# Tuning a minibinder against a WXG100 protein

The target was a protein from Mycobacteriales known as a WXG100 family type VII secretion target.

Target sequence: MDDSTLHVELAVVRDGAKALDDCSDQMTGVLHSVARLHDDLLGVWTGPAAKVSETMWSDTETVVREHIEQLSGLAQSLQSASDNFEKQDSGNGEESRNV

Starting binder sequence: GKSISSLAKTQKRRHAKNIKKLDRAEDDAPEPLKKRVRKYKSYLIILMVLSLKALAKAERRERRRRR

In silico complex, binder last:
Amino acid sequence: MDDSTLHVELAVVRDGAKALDDCSDQMTGVLHSVARLHDDLLGVWTGPAAKVSETMWSDTETVVREHIEQLSGLAQSLQSASDNFEKQDSGNGEESRNV
Amino acid sequence: GKSISSLAKTQKRRHAKNIKKLDRAEDDAPEPLKKRVRKYKSYLIILMVLSLKALAKAERRERRRRR
């Protein structure tokens, strides 16, 4: 693989990592907005339907927080992998660190 | 082990079930609260859509990394 092609592929990977971090941040912001609406609503809404809504919110919040962590983790993995390949390219053929 | 593709399929099914729960909760909510429940439902659906979209994006990035 020539040097120009490697740098283009590393830039694509880094752009992807940034996009995943941006998604994670966006989801965190929306999660906060929904949590506020949930708390305000359940402060005045009671009964069996409200209990169903509380259970569903708990499940949804858990799922979304897991997604946020997965996105941030993948973004970190992509950034680390990109950095390792760049070091190998710059290090005069030093052995690649595989994970 | 679970891949991002497997996680996305599982989460899509969970979101679909939760939307059905939201529809029932809205129908059963007291009339003065139905508008607020509807707004809450709309925001939750936005969050669910964003979550699935982000997983699809992450899946594309992971396939590229594994090649």
């Amino acid at each position: 693989m020539d040097d120009s092609t490697l740098h283009v592929e590393l830039a694509v990977v880094r752009d992807g990592a940034k996009a995943l971090d941006d998604c994670s941040d966006q989801m965190t912001g929306v999660l906060h907005s929904v949590a506020r609406l949930h708390d305000d609503l359940l402060g005045v809404w009671t009964g069996p339907a409200a209990k169903v809504s509380e259970t569903m919110w708990s499940d949804t919040e858990t799922v979304v927080r897991e997604h946020i962590e997965q996105l941030s983790g993948l973004a970190q993995s992509l950034q680390s992998a990109s950095d390792n390949f760049e070091k190998q390219d710059s290090g005069n053929g030093e052995e690649s660190r595989n994970v | 082990g679970k891949s991002i593709s497997s996680l996305a399929k599982t989460q899509k099914r969970r979101h679909a079930k939760n939307i059905k729960k939201l529809d029932r909760a809205e129908d059963d909510a007291p009339e003065p609260l139905k508008k607020r429940v509807r707004k809450y439902k709309s925001y939750l659906i936005i969050l669910m859509v964003l979550s699935l979209k982000a997983l699809a994006k992450a899946e594309r990035r992971e396939r590229r990394r594994r090649r």

Every structure and outcome described here was a computational prediction, and none was measured in a lab.

## Round 1: p.Leu7Phe

The binder mutation p.Leu7Phe ranked worse than the starting sequence, which remained the working design. Leu7, in the binder's first helix, had rested against target Gln70. A larger, more rigid hydrophobic group may have suited that polar neighbor poorly, but the variant could not be placed on the target with confidence, so its contacts were unknown.

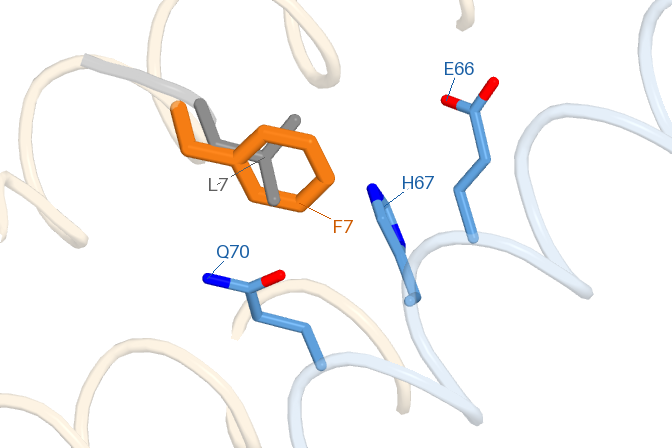
The p.Leu7Phe site, with the old side chain in gray, the new one in orange, and target Glu66, His67 and Gln70 in blue. Dashes in these pictures mark polar contacts in a single prediction; the text counts only contacts that most of the models share.

## Round 2: p.Pro30Phe and p.Arg61Met

Together, p.Pro30Phe and p.Arg61Met underperformed in silico and were dropped. Pro30, in the loop between the binder's helices, had touched target Trp45, while Arg61, late in the second helix, had lain along target Gly16, Leu20 and Leu78. No reliable complex emerged to show which mutation was responsible.

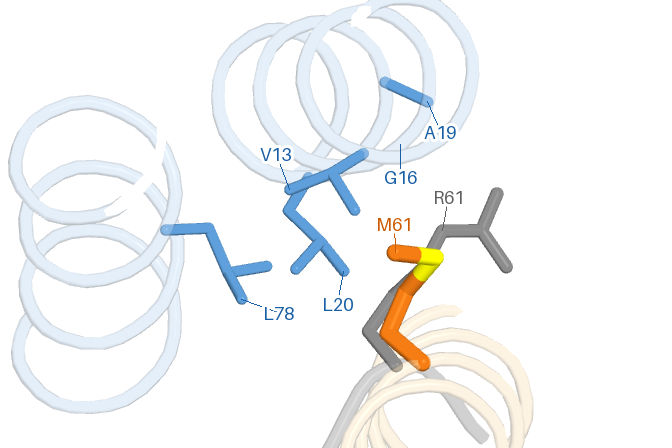
The p.Arg61Met mutation beside target Gly16, Leu20 and Leu78.

## Round 3: p.Arg36Ile and p.Leu44Phe

The pairing of p.Arg36Ile with p.Leu44Phe was computed to be unfavorable and was not kept. In the binder's second helix, Arg36 had hydrogen-bonded to the backbone of target Asp40, and Leu44 had nestled among target Val34, Met56, Trp57 and Thr60. An isoleucine side chain cannot make that bond, although with two mutations and an uncertain binding mode, the cause stayed open.

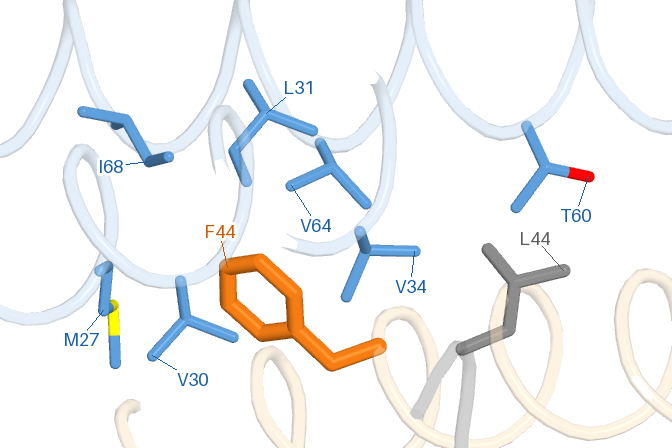
The p.Leu44Phe mutation with target residues including Leu31, Val34, Thr60 and Val64.

## Round 4: p.Arg36His and p.Ser51Leu

A variant carrying p.Arg36His and p.Ser51Leu was predicted to bind more weakly, so the working design stood. Both replaced residues had made hydrogen bonds: Arg36 to the backbone of target Asp40, and Ser51, midway along the second helix, to target His67. Disturbing either could have mattered, but the variant's placement was too doubtful to tell.

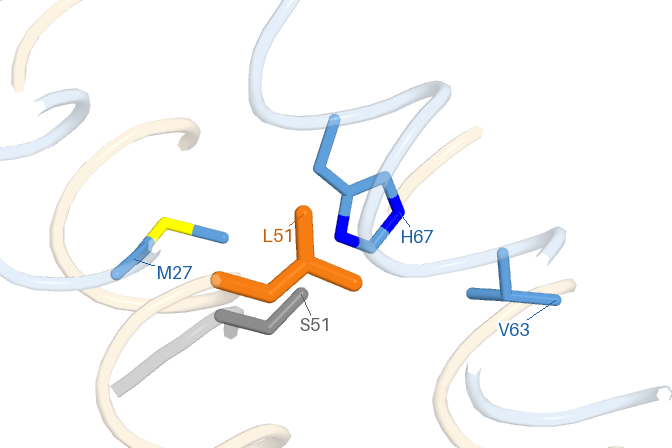
The p.Ser51Leu mutation, overlaid on the working design's pose, near target Met27, Val63 and His67.

## Round 5: p.Arg36His

On its own, p.Arg36His ranked worse and was set aside. It again gave no dependable complex, so the previous round's setback did not require p.Ser51Leu. Histidine is shorter than arginine and mostly uncharged, and it may have been unable to reach the backbone of target Asp40.

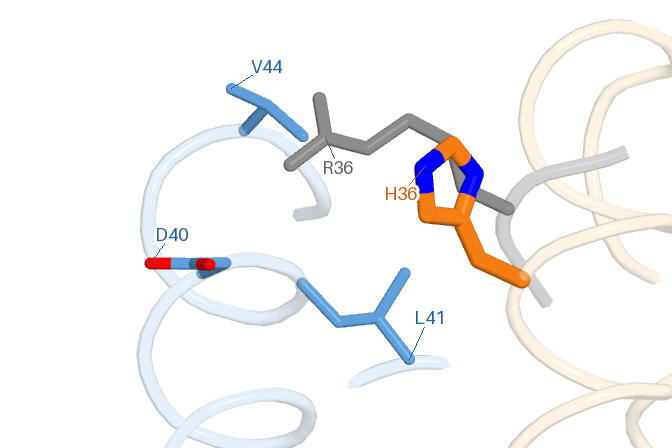
The p.Arg36His mutation next to target Asp40, Leu41 and Val44.

## Round 6: p.Leu47Thr

The mutation p.Leu47Thr was expected to hurt, and leucine stayed. From the middle of the binder's second helix, Leu47 had reached into a hydrophobic patch formed by target Val30, Leu31 and Val64. No clear binding mode was found for the variant, but the smaller, more polar threonine would plausibly have left that patch underfilled.

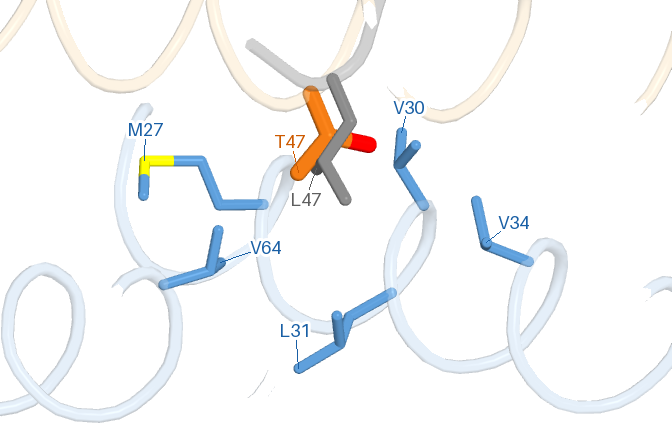
The p.Leu47Thr mutation among target Val30, Leu31, Val34 and Val64.

## Round 7: p.Arg36Leu and p.Leu50Phe

Combining p.Arg36Leu with p.Leu50Phe gave a design that underperformed in silico and was discarded. Binder Leu50 had leaned on target Gln26 and Val30, and the prediction was too uncertain to say where a ring would go. Every variant lacking Arg36 had now fared worse, which cast suspicion on losing its bond to target Asp40 and left the phenylalanine's effect unresolved.

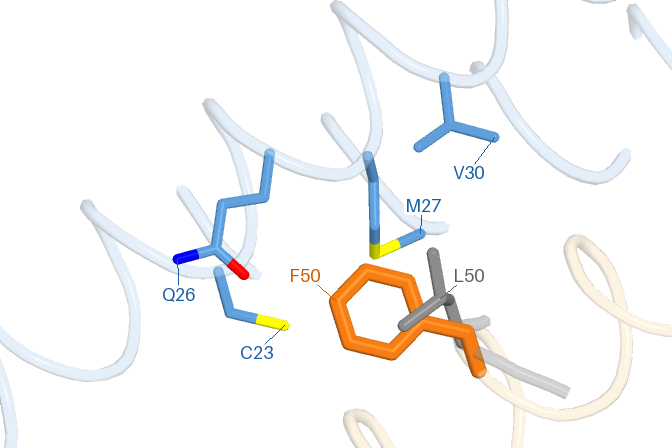
The p.Leu50Phe mutation alongside target Cys23, Gln26, Met27 and Val30.

## Round 8: p.Asn18Leu and p.Ala54Val

With p.Asn18Leu and p.Ala54Val, the binder was predicted to bind more weakly, and neither was retained. Asn18, in the first helix, had touched target Met56 and hydrogen-bonded to target Asp59 and Thr60. Ala54, in the second, had sat against target Cys23 and Leu71. Lost hydrogen bonds or crowding by valine were both possible, with no trustworthy structure to decide between them.

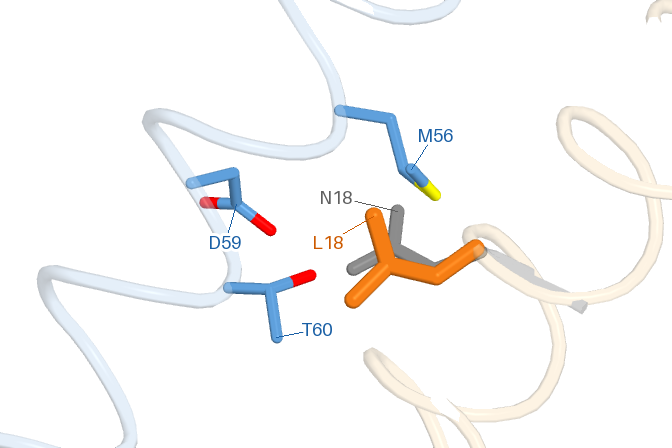
The p.Asn18Leu mutation, overlaid on the working design's pose, near target Met56, Asp59 and Thr60.

## Round 9: p.Lys57Arg

The mutation p.Lys57Arg was computed to be roughly neutral, so the working design kept its lysine. That second-helix residue had contacted target Leu20 and Cys23, whereas arginine touched target Ala19. Elsewhere, binder Tyr40 gained a hydrogen bond to target His38. With the positive charge preserved, these shifts apparently amounted to an even trade.

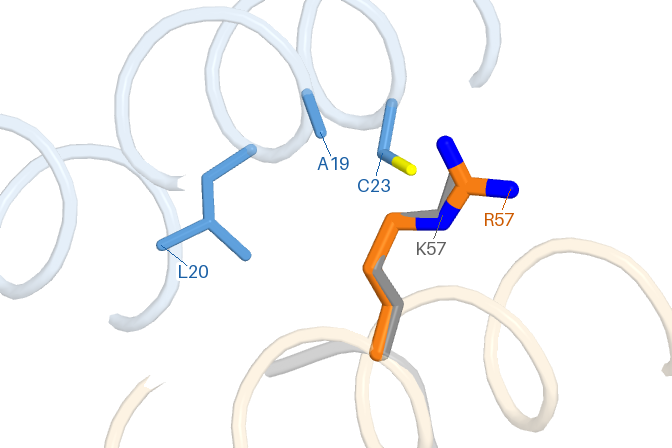
The p.Lys57Arg mutation beside target Ala19, Leu20 and Cys23.

## Round 10: p.Leu7Glu

The p.Leu7Glu variant ranked better and became the working design. Where leucine had simply rested on target Gln70, glutamate formed a hydrogen bond with target His67, although binder Asn18 lost its bond to target Asp59. Set beside the phenylalanine result, this suggested that the target's polar surface here preferred a hydrogen-bonding partner to hydrophobic bulk.

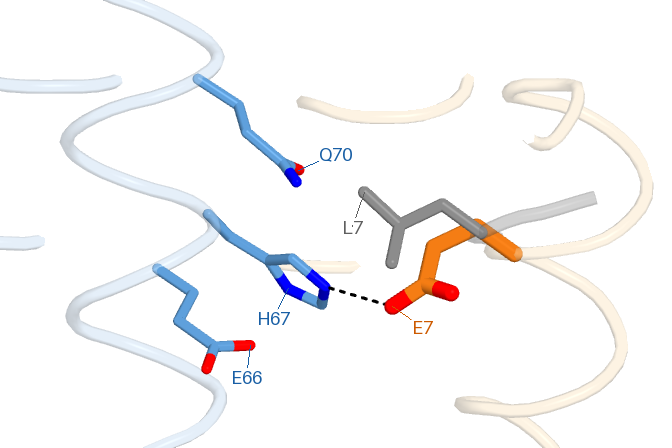
The p.Leu7Glu mutation with target Glu66, His67 and Gln70.

## Round 11: p.Tyr43Glu

In the second helix, p.Tyr43Glu was expected to help and was carried forward. Tyr43 had lain against target Ser33 and Leu37 in the working design, and glutamate kept only the Leu37 contact. The contacts did not explain the gain. One possibility was that reducing the binder's considerable positive charge eased repulsion within its own helices.

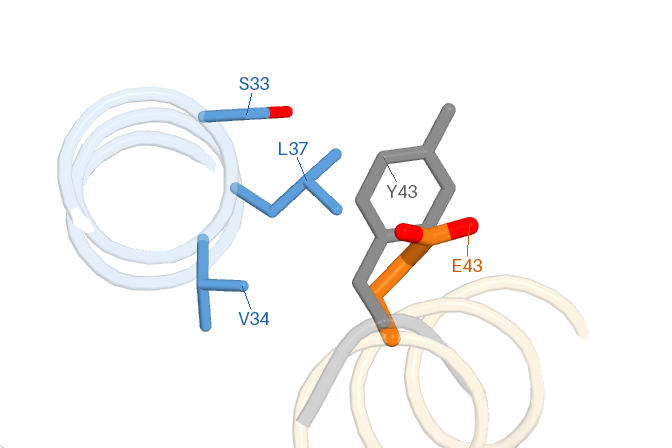
The p.Tyr43Glu mutation near target Ser33, Val34 and Leu37.

## Round 12: p.Asn18Phe and p.Tyr40Leu

The double mutation p.Asn18Phe and p.Tyr40Leu ranked far worse and was rejected. Binder Tyr40 had spanned target Val34, Leu37, His38 and Leu41, but leucine reached only His38. Phe18 kept asparagine's contact with target Met56 and added target Trp57.

Other contacts shifted too: binder Lys21 replaced Leu22 against target Met56, for example, and binder Ala29 left target Trp45. Losing the tyrosine's broad coverage seemed a likely cost, though neither mutation was tested alone.

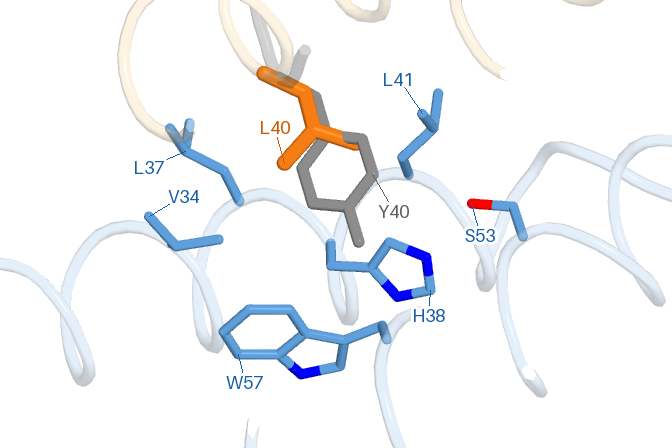
The p.Tyr40Leu mutation among target Val34, Leu37, His38 and Leu41.

## Round 13: p.Leu47Arg

Introducing p.Leu47Arg was computed to be strongly unfavorable, leaving the working design unchanged. Leucine had fitted against target Val30, Leu31 and Val64, none of whose side chains can compensate for a buried charge. That mismatch was the probable cause, although the arginine variant yielded no credible bound arrangement to inspect.

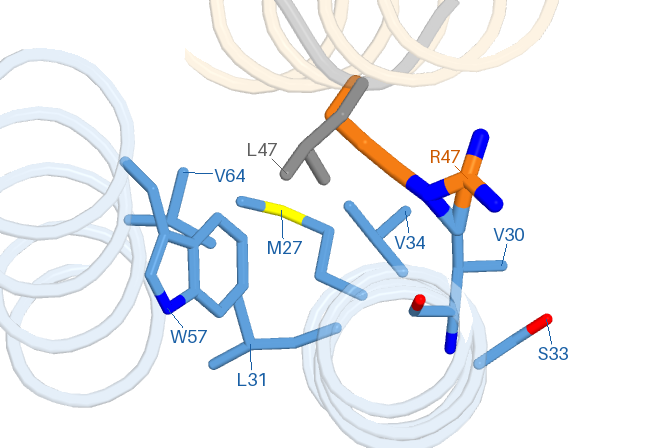
The p.Leu47Arg mutation with target Val30, Leu31, Val34, Trp57 and Val64.

## Round 14: p.Leu44Phe and p.Arg61Glu

A variant with p.Leu44Phe and p.Arg61Glu outperformed the working design in silico and replaced it. Phe44 retained leucine's contacts with target Met56, Trp57 and Thr60, though not Val34. Glu61 lay along target Gly16 and Leu20, as arginine had, and also reached Leu78. Elsewhere, binder Lys21, Leu47 and Arg64 picked up target Met56, Trp57 and Val12, respectively, while binder Gln11 lost target Val63.

An aromatic ring could suit a site lined by methionine and tryptophan, but the credit belonged to the pair. The same p.Leu44Phe had been part of a losing variant in round 3, a reminder that a double mutant says little about either half.

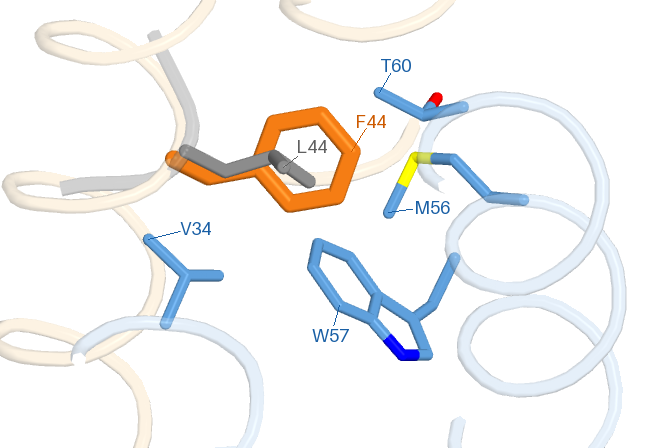
The p.Leu44Phe mutation beside target Val34, Met56, Trp57 and Thr60.

## Round 15: p.Ile46Leu and p.Ala58Met

After p.Ile46Leu and p.Ala58Met, both in the second helix, the binder was predicted to bind more tightly, and both were kept. Ile46 had only grazed target Val30, whereas leucine settled against it. Ala58 had scarcely reached target Leu20, Leu71 and Leu74, whereas methionine pressed against target Gln70, Leu71 and Leu74. Binder Leu50 also gained target Met27.

Both mutations appeared to close gaps over largely hydrophobic surface, though their separate contributions were unknown.

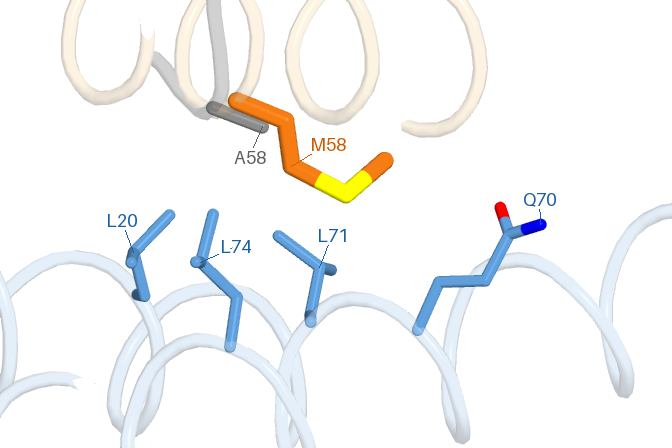
The p.Ala58Met mutation among target Leu20, Gln70, Leu71 and Leu74.

## Round 16: p.Tyr40Trp and p.Leu47Arg

The combination of p.Tyr40Trp and p.Leu47Arg was expected to hurt substantially and went no further. Trp40 held on to target Leu37 and His38 and added Ser53, but gave up Val34 and Leu41. Arg47 touched target Val30 and Val34 while losing Leu31, Trp57 and Val64. The recently gained contacts of binder Leu46 and Leu50 also disappeared.

Because p.Leu47Arg alone had caused a large drop earlier, it may have accounted for this one, leaving the tryptophan hard to judge.

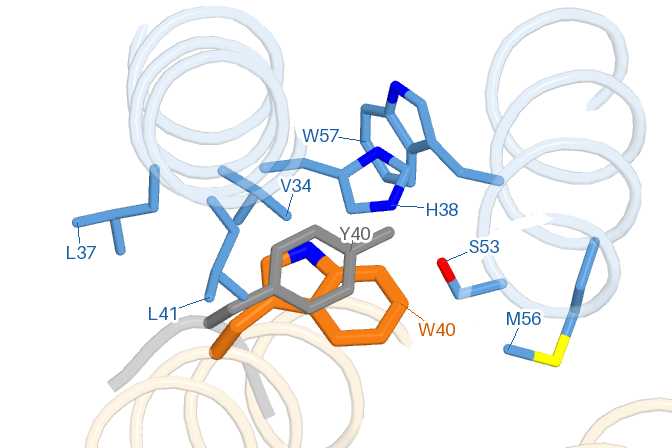
The p.Tyr40Trp mutation near target Val34, Leu37, His38, Leu41 and Ser53.

## Round 17: p.Leu47Trp and p.Lys57Val

Applied together, p.Leu47Trp and p.Lys57Val underperformed by a wide margin in silico and were abandoned. Binder Leu47 had been surrounded by target Val30, Leu31, Val34, Trp57 and Val64, and binder Lys57 had touched target Cys23. Tryptophan, although hydrophobic, may have been too large for the leucine's pocket. The second mutation and the lack of a convincing complex kept that reading tentative.

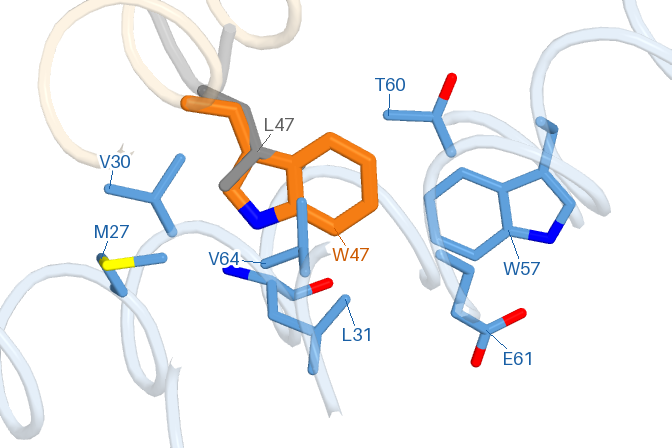
The p.Leu47Trp mutation with target Val30, Leu31, Trp57 and Val64.

## Round 18: p.Gln11Arg

In the first helix, p.Gln11Arg ranked worse, and glutamine was retained. Gln11 had rested against target His67. Arginine hydrogen-bonded to that histidine and also touched target Val63, but binder Asn18 lost its hydrogen bond to target Thr60. The local gains may have been outweighed by this loss two helical turns away.

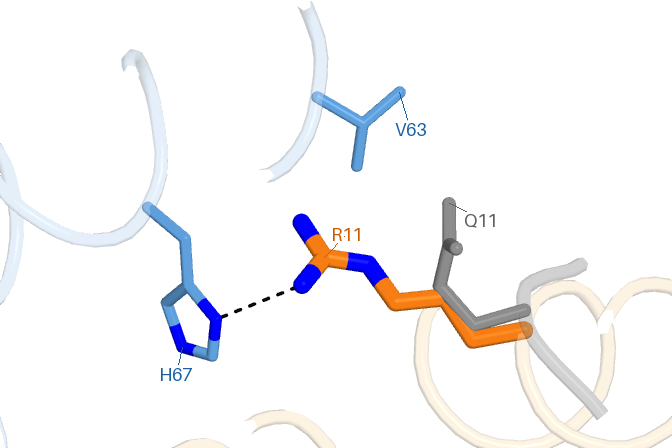
The p.Gln11Arg mutation next to target Val63 and His67.

## Round 19: p.Glu7Gln

The mutation p.Glu7Gln was computed to be favorable and joined the working design. By this stage, Glu7 had only been brushing target Val63 and His67. Glutamine formed a hydrogen bond with target Gln70, and binder Arg14 gained a contact with target Val63. A neutral amide, able both to donate and to accept hydrogen bonds, may have suited this spot near acidic target Glu66 better than a negative charge did.

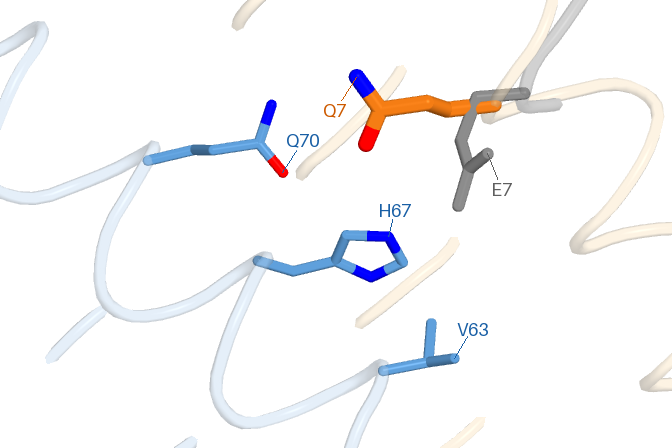
The p.Glu7Gln mutation beside target Val63, His67 and Gln70.

## The final design

The best design was the one from round 19, which ranked far better than the start and had a confidently predicted interface. Relative to the starting binder, it carried p.Leu7Gln, p.Tyr43Glu, p.Leu44Phe, p.Ile46Leu, p.Ala58Met and p.Arg61Glu.

Final binder sequence: GKSISSQAKTQKRRHAKNIKKLDRAEDDAPEPLKKRVRKYKSEFILLMVLSLKALAKMEREERRRRR

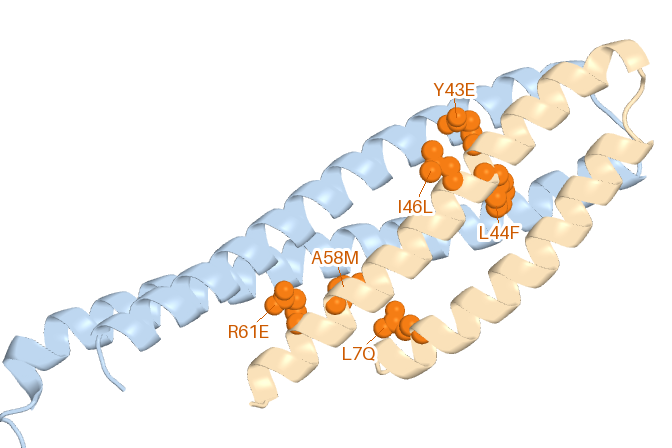
The whole final complex, with the target in pale blue, the binder in pale orange, and side chains that differ from the start as orange spheres.

## What this target wanted from a binder

The predictions favored well-fitted hydrophobic side chains along the binder's second helix. Leu47 was central, sitting among target Val30, Leu31, Val34, Trp57 and Val64. Nearby, the best design used aromatic rings: Tyr40 across target Val34, Leu37, His38 and Leu41, and Phe44 against target Met56 and Trp57. Binder Leu46 and Met58 added packing on target Val30 and around target Leu71, respectively. Support for Phe44, Leu46, Met58 and Glu61 came only from paired mutations.

Around that core, the predictions favored polar residues. Binder Gln7, Asn18, Arg36 and Ser51 hydrogen-bonded to target Gln70, Thr60, the Asp40 backbone and His67, respectively. Single mutations supported glutamine at binder positions 7 and 11, arginine at 36 and glutamate at 43.

The changes to avoid, by these predictions, were hydrophobic residues at binder position 7, replacement of Arg36, and a small polar or positively charged side chain at 47. On the weaker evidence of paired mutations, so were a bulky ring at 47 and the loss of Tyr40 or Asn18.